Antibody mutations at the interface with a NifU C-terminal domain protein

The target was the NIF system FeS cluster assembly NifU C-terminal domain-containing protein.

Target sequence (residues cited without a prefix): MFDQVQEVIGKLRPFLLRDGGDVELVDVDDEGIVLLRLKGACGNCPSSAITLKAGIERALVAEVPGVREVEQIF

Starting antibody Fv (H: for heavy, L: for light, each chain numbered sequentially): VH: QVQLVQSGAEVKKPGASVKVSCKAFGYTFTDHTLHWVRQAPGQGLEWVGWISPNVGNTNYAQKFQGRVTMTRDTSISTAYMELSRLRSDDTAVYYCARDSILPVSLEIWGQGTMVTVSS VL: DIQMTQSPSSVSASVGDRVTIACRASESVDVLLNWYQQRPGKAPQLLIYAADKLQSGVPSRFSGSGSGTDFTLTINSLQPEDFATYYCQQTDSSPETFGGGTKLEIK

In silico complex, binder last:
């Protein structure tokens, strides 16, 4: 599961980099919870972080079987 | 340049099935989730579900669970929505729409496909 | 399911007027709310995403605001092409849901 999540995140990074941000995959647990850290401009604006977390979560749920949700960590 | 082109209007009897197609142009088909949204005449928008063209995963509104099937053929960049056991209140325009990668929104819409269910 | 309630269901206004349309969610959707415009006989078009962000190509007379449960779309100085139906949509949780629509008519 971790490798599949990493692949999808890699496809999303160009869109984040365009806006001066990035994302780090921290962990994927056995329950399908994905832990992410948003970086740069994305991590410094709460409303941007919310929209990006939701978009990343949608993409992961759609593309990686077993992913249930995404949690942002600091 | 980016567009979604849907199949033509359908007239069906109650109890039949309909399959609507949505062909993508101008972008990498497998990079975006596609949604299906319907609109009964004179009514608002109703979300049916989405499909990931990359892996074929789907998510349907509970109202349609068991009657709707979303599929795709990546070799021709085309998504499909099939609705079975049609009834008169399924009469609507059915739209496909491309989800944005980031942020989440329906930024590109097909022209719509009118499905009429009548005796 | 998260229910989206729009008000008013219709509004009459003149060219040059300012119009505000409200959308209320039955539970918090944070800022995960979009606004669409639909002209008669046409597919919807995205206007506003993430509550307050203007989609590329949309005139600056459109603006959005709100978070949580209460959202507004504002149209400053109405133009003839703005007479349409407007829908909000939450994307916080499945199923994604739309408001019932607000029809904006010429007075």
């Amino acid at each position: 599961m971790f490798d599949q999540v990493q692949e999808v995140i890699g496809k999303l990074r160009p869109f984040l980099l365009r806006d001066g941000g990035d994302v780090e995959l921290v962990d994927v647990d056995d329950e399908g919870i994905v832990l992410l850290r948003l970086k740069g401009a994305c991590g410094n604006c709460p409303s941007s972080a919310i929209t990006l977390k939701a978009g990343i979560e949608r993409a992961l749920v759609a593309e990686v079987p077993g992913v249930r949700e995404v949690e942002q960590i600091f | 340049q980016v567009q979604l082109v849907q199949s033509g209007a359908e007239v069906k009897k109650p109890g039949a099935s309909v399959k609507v197609s949505c062909k993508a142009f101008g972008y990498t088909f497998t990079d975006h989730t596609l949604h299906w949204v319907r609109q009964a005449p004179g009514q608002g928008l109703e979300w049916v579900g989405w499909i990931s063209p990359n892996v074929g995963n789907t998510n349907y509104a509970q109202k349609f669970q068991g009657r709707v099937t979303m599929t795709r053929d990546t070799s021709i960049s085309t998504a499909y929505m099939e609705l079975s056991r049609l009834r008169s209140d399924d009469t609507a325009v059915y739209y496909c729409a491309r989800d944005s990668i980031l942020p989440v929104s329906l930024e590109i819409w097909g022209q719509g496909t009118m499905v009429t269910v009548s005796s | 399911d998260i229910q989206m309630t729009q008000s008013p269901s219709s509004v009459s206004a003149s060219v040059g007027d300012r119009v505000t349309i409200a959308c209320r969610a039955s539970e918090s959707v944070d800022v995960l709310l979009n606004w669409y415009q639909q002209r008669p006989g046409k597919a919807p078009q995205l206007l506003i995403y993430a509550a307050d962000k203007l989609q590329s190509g949309v005139p600056s007379r459109f603006s959005g605001s709100g978070s949580g449960t209460d959202f507004t779309l504002t149209i400053n100085s109405l133009q003839p092409e703005d007479f349409a139906t407007y829908y909000c949509q939450q994307t916080d949780s499945s199923p994604e849901t739309f408001g019932g629509g607000t029809k904006l008519e010429i007075k």

All structures and changes in binding described here were computed, and none was checked by experiment.

Round 1. The mutation H:T33I replaced a CDR-H1 threonine that only grazed target A62. Predicted binding became stronger, and this design became the running best. The isoleucine packed against R58 and A62, suggesting that a larger nonpolar side chain filled space the threonine had left open. Contacts also shifted elsewhere: H:I101 moved from L12 and F15 to G55, L:V31 reached S47, and H:S52 lost its hydrogen bond to E63.

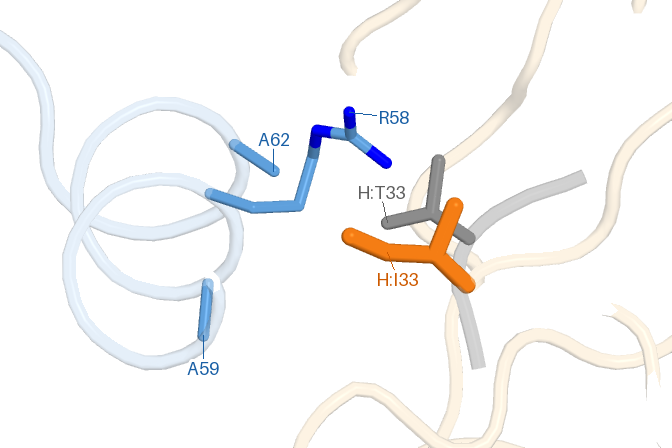
H:T33I beside R58, A59 and A62, with the old side chain in gray, the new one in orange and target residues in blue. Here and below, any dashes link polar atoms that lie close in one sampled model; some don't hold up in repeat predictions, and the text doesn't count them.

Round 2. H:T30S removed a methyl group from a CDR-H1 residue that lay just within reach of E63. Predicted binding was essentially unchanged, so the running best kept its threonine. Serine made the same marginal contact, and the methyl group probably mattered little at this edge of the interface.

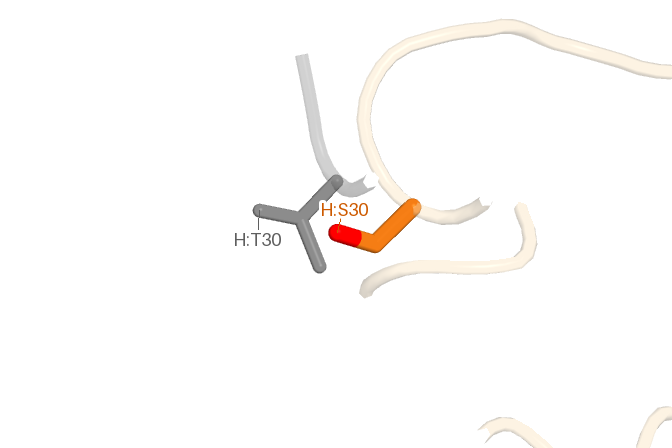
H:T30S, with no target residue near enough to be drawn.

Round 3. In CDR-L3, L:T91I changed a threonine that brushed R58. The result was stronger predicted binding, and the mutation was carried forward. Isoleucine also made only glancing contact with R58, while L:V31 lost its packing against S47. These contacts did not explain the gain.

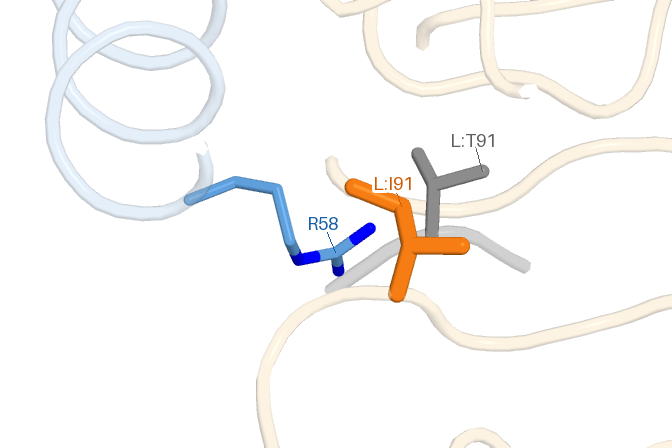
L:T91I next to target R58.

Round 4. L:L32Q put an amide in place of a CDR-L1 leucine that rested on I50, T51 and A54. Binding was predicted to be much weaker, and the leucine stayed. Glutamine still packed against A54 and formed a hydrogen bond to the I50 backbone, but it gave up the packing on I50 and T51. The new bond apparently could not repay the loss of nonpolar contact and the cost of taking an amide out of water.

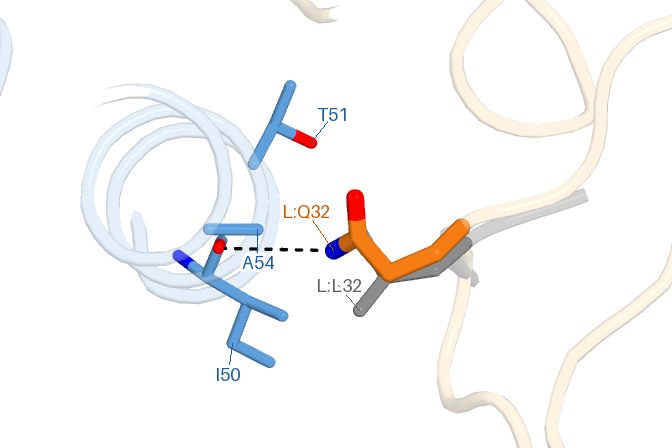
L:L32Q among target I50, T51 and A54.

Round 5. H:I33T restored the original threonine where isoleucine had been packing against R58 and A62. Predicted binding was far weaker than for the running best, which kept H:I33. The threonine once again scarcely reached A62. Together with round 1, this reversal supported the idea that nonpolar bulk was useful here, with either threonine or isoleucine at L:91.

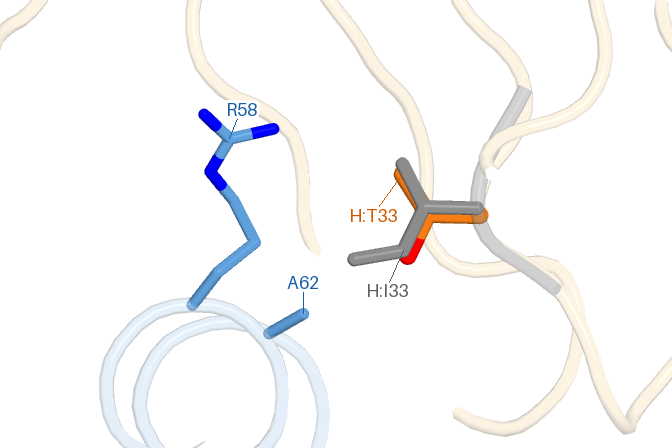
H:I33T beside target R58 and A62.

Round 6. Two mutations came together, L:V31I and L:I91S. The valine had packed against I50, and the isoleucine had lightly touched R58. The pair weakened predicted binding and was dropped. L:I31 reached S47 as well as I50, and L:S91 made a backbone hydrogen bond to R58, while H:N57 lost its bond to the V61 backbone. New contacts thus did not guarantee a gain, and the loss could not be assigned to either mutation alone.

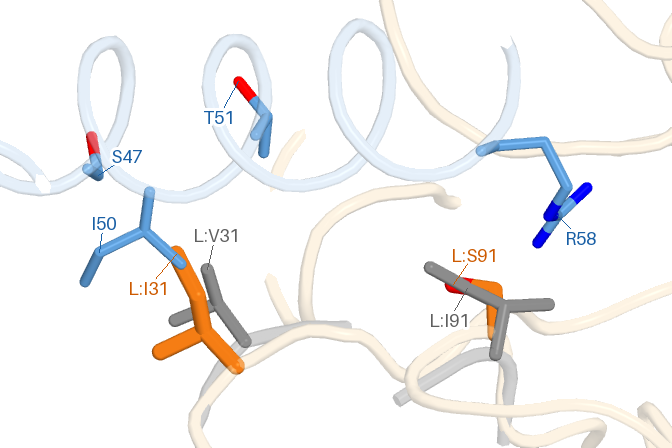
L:V31I and L:I91S with target S47, I50, T51 and R58.

Round 7. L:V31A shortened the CDR-L1 valine that sat against I50. This gave much weaker predicted binding, so valine was retained. Alanine lost I50 and only skimmed T51. Although CDR-H3 picked up contacts with L12, L16 and I56, they seemingly could not make up for the poorer coverage of I50.

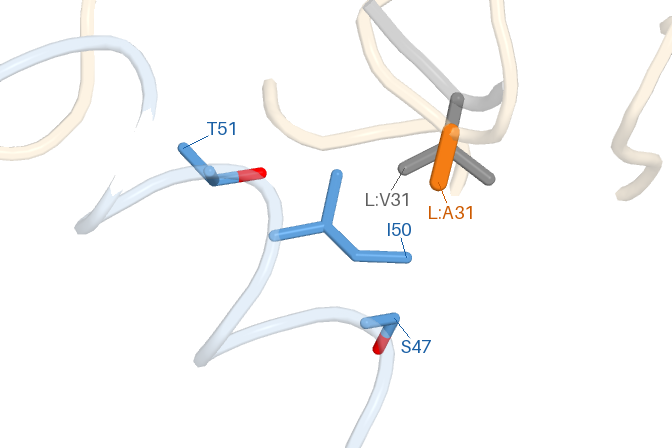
L:V31A near target S47, I50 and T51.

Round 8. In CDR-H2, H:S52I exchanged a small serine lying against A62 for a branched, nonpolar residue. Predicted binding was far weaker, and the running best stood. The complex could not be modelled with confidence, leaving the new contacts unknown. One possibility was that isoleucine did not fit where the loop approached the target helix.

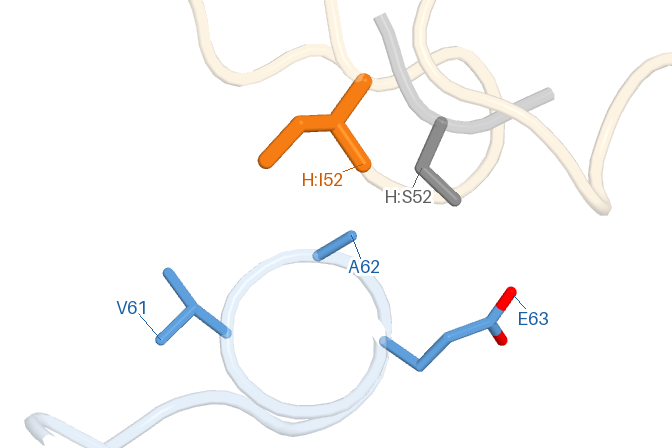
H:S52I with target V61, A62 and E63.

Round 9. H:V55K introduced a positive charge at a CDR-H2 valine that packed against E63. The variant was predicted to bind more weakly and was set aside. Lysine packed against E63 without forming a salt bridge, and H:N57 lost its hydrogen bond to the V61 backbone. A nearby opposite charge was perhaps too little reward for holding a long, flexible side chain in place.

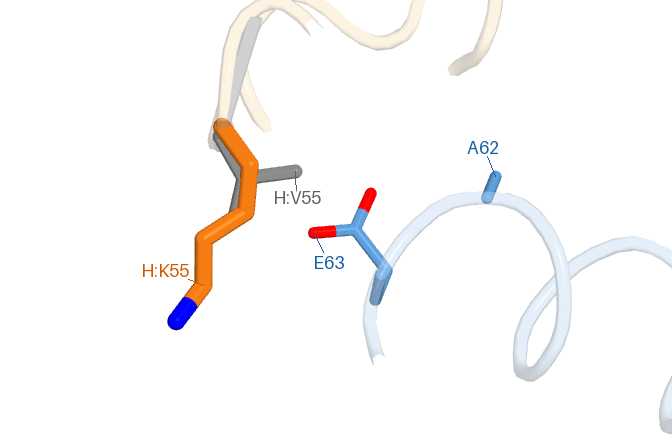
H:V55K beside target A62 and E63.

Round 10. H:N57E was combined with H:L102K. The asparagine had hydrogen-bonded to the backbone of V61 and A62, while the CDR-H3 leucine had nestled against L12, L52 and G55. Predicted binding became much weaker, and neither mutation was kept. H:E57 packed against A62 without the backbone bonds, and H:K102 left the nonpolar patch for a salt bridge with D19. Either loss could have been costly, since glutamate lacks asparagine's hydrogen-bond donor and lysine's charge is hard to bury.

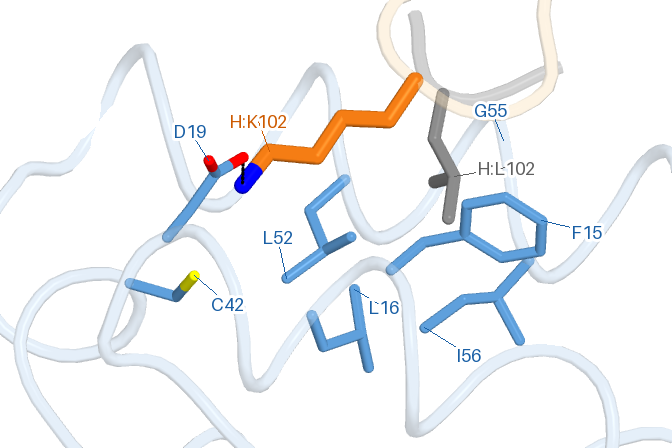
H:L102K with surrounding target residues, including L16, D19, L52 and G55.

Round 11. H:D99K reversed the charge of an aspartate that formed a salt bridge with R58, and L:L32D replaced the leucine covering I50, T51 and A54. Together they made predicted binding far weaker, leaving the running best unchanged. No reliable model of the complex emerged. Repulsion from R58 and a charge on a largely nonpolar patch were both plausible causes, but this round could not separate them.

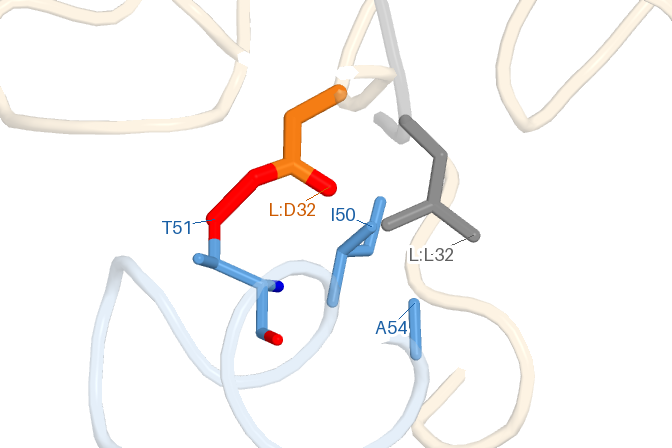
L:L32D with target I50, T51 and A54.

Round 12. L:I91Q placed glutamine where isoleucine had made slight contact with R58. Weaker predicted binding followed, and isoleucine remained. L:Q91 made a backbone hydrogen bond to R58, but H:V104 no longer packed on that arginine and H:N57 lost its bond to V61. Read alongside rounds 3 and 6, this suggested a preference for a nonpolar side chain at L:91, possibly to support the neighboring loops.

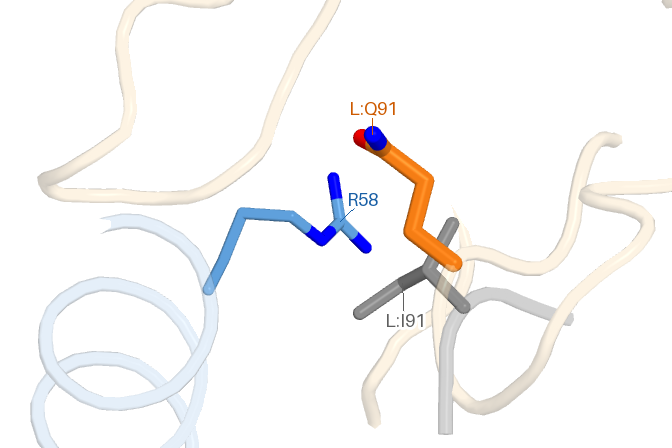
L:I91Q next to target R58.

Round 13. H:W50P substituted proline for the CDR-H2 tryptophan that lay against A62. Binding was computed to be much weaker, and the mutation was discarded. Proline made no consistent contact with the target, and the neighbors suffered too, with H:I33 losing R58 and H:N57 losing V61. The large ring probably supported this part of the interface, though proline may also have distorted the backbone.

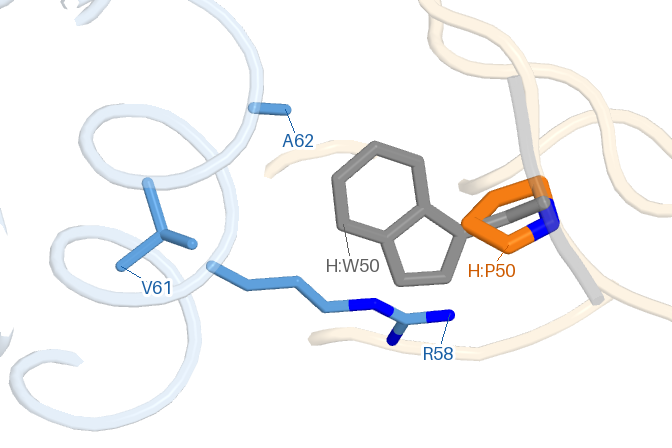
H:W50P near target R58, V61 and A62.

Round 14. H:D99Q and L:E96D altered acidic residues that each formed a salt bridge with R58. Predicted binding was stronger, and both mutations entered the running best. H:Q99 hydrogen-bonded to R58, while the shorter L:D96 preserved its salt bridge. L:I91 gained a backbone hydrogen bond to R58, and H:I101 shifted from G55 to F15. An acid paired with a neutral amide may have satisfied the arginine with less crowding of negative charge, but neither mutation was tested alone.

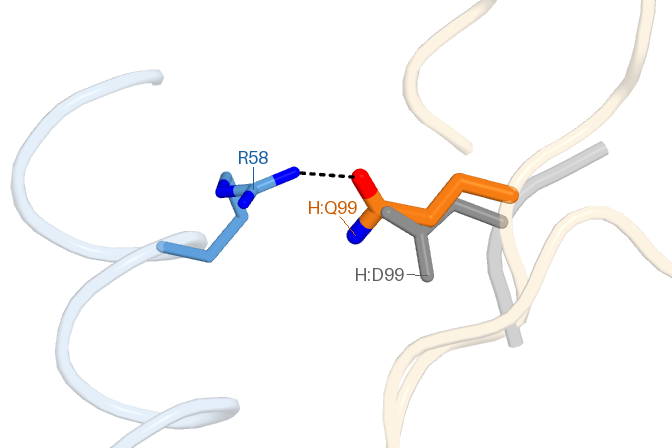
H:D99Q beside target R58.

Round 15. H:S52V and L:L32F enlarged two side chains. The serine had packed against A62 and hydrogen-bonded to E63, and the leucine had covered I50, T51 and A54. Predicted binding was far weaker, so the pair was not adopted. The antibody could not be placed confidently on the target. Crowding at H:52 would agree with round 8, although the phenylalanine might also have fitted poorly.

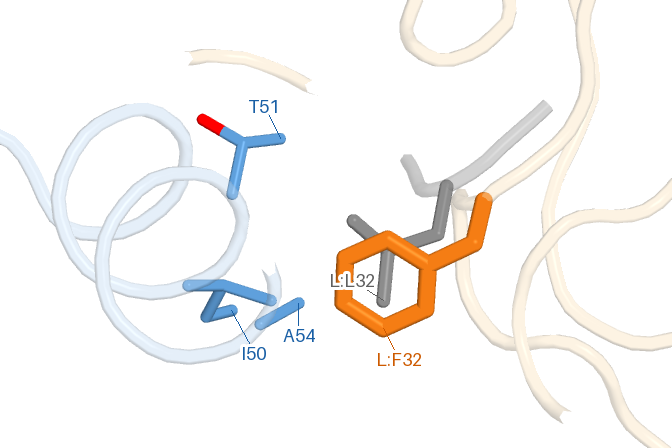
L:L32F with target I50, T51 and A54.

The best design overall came from round 14 and carried H:T33I, H:D99Q, L:T91I and L:E96D. Its predicted binding was much stronger than that of the starting antibody, and its interface was modelled with moderate confidence.

Final sequence: VH: QVQLVQSGAEVKKPGASVKVSCKAFGYTFTDHILHWVRQAPGQGLEWVGWISPNVGNTNYAQKFQGRVTMTRDTSISTAYMELSRLRSDDTAVYYCARQSILPVSLEIWGQGTMVTVSS VL: DIQMTQSPSSVSASVGDRVTIACRASESVDVLLNWYQQRPGKAPQLLIYAADKLQSGVPSRFSGSGSGTDFTLTINSLQPEDFATYYCQQIDSSPDTFGGGTKLEIK

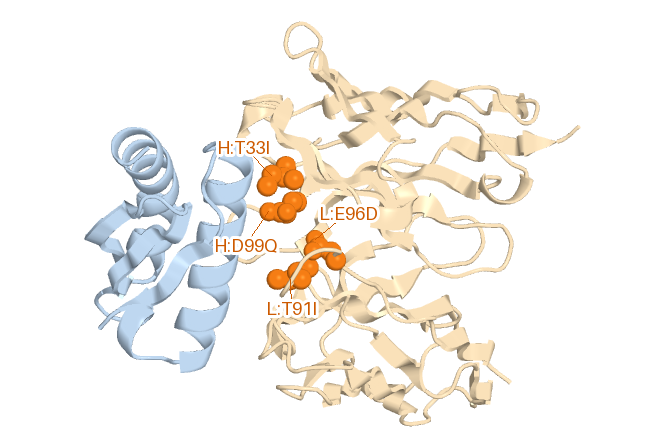
The whole final complex, with the target in pale blue, the antibody in pale orange and the side chains that differ from the start as orange spheres.

For this target, the predictions favored nonpolar packing along the helices, combined with polar partners for R58. That arginine and A62 were covered by H:I33 and H:W50, while H:Q99 supplied a hydrogen bond to R58 and L:D96 a salt bridge. Isoleucine was preferred nearby at L:91. The patch around I50, T51 and A54 suited the aliphatic side chains of L:V31 and L:L32, and H:I101 and H:L102 covered F15, L16, L52 and G55. Along V61 to E63, the favored design kept a small serine at H:52, valine at H:55 and hydrogen-bonding asparagines at H:54 and H:57.

The predictions argued against smaller side chains at H:33 and L:31, proline at H:50, branched bulk at H:52, lysine at H:55 and glutamine at L:32 or L:91. Charges at H:57, H:102 and L:32, and a positive charge at H:99, also looked unfavorable, though they were tried only in pairs. A new hydrogen bond or salt bridge did not strengthen predicted binding when the mutated residue gave up its nonpolar packing to make it.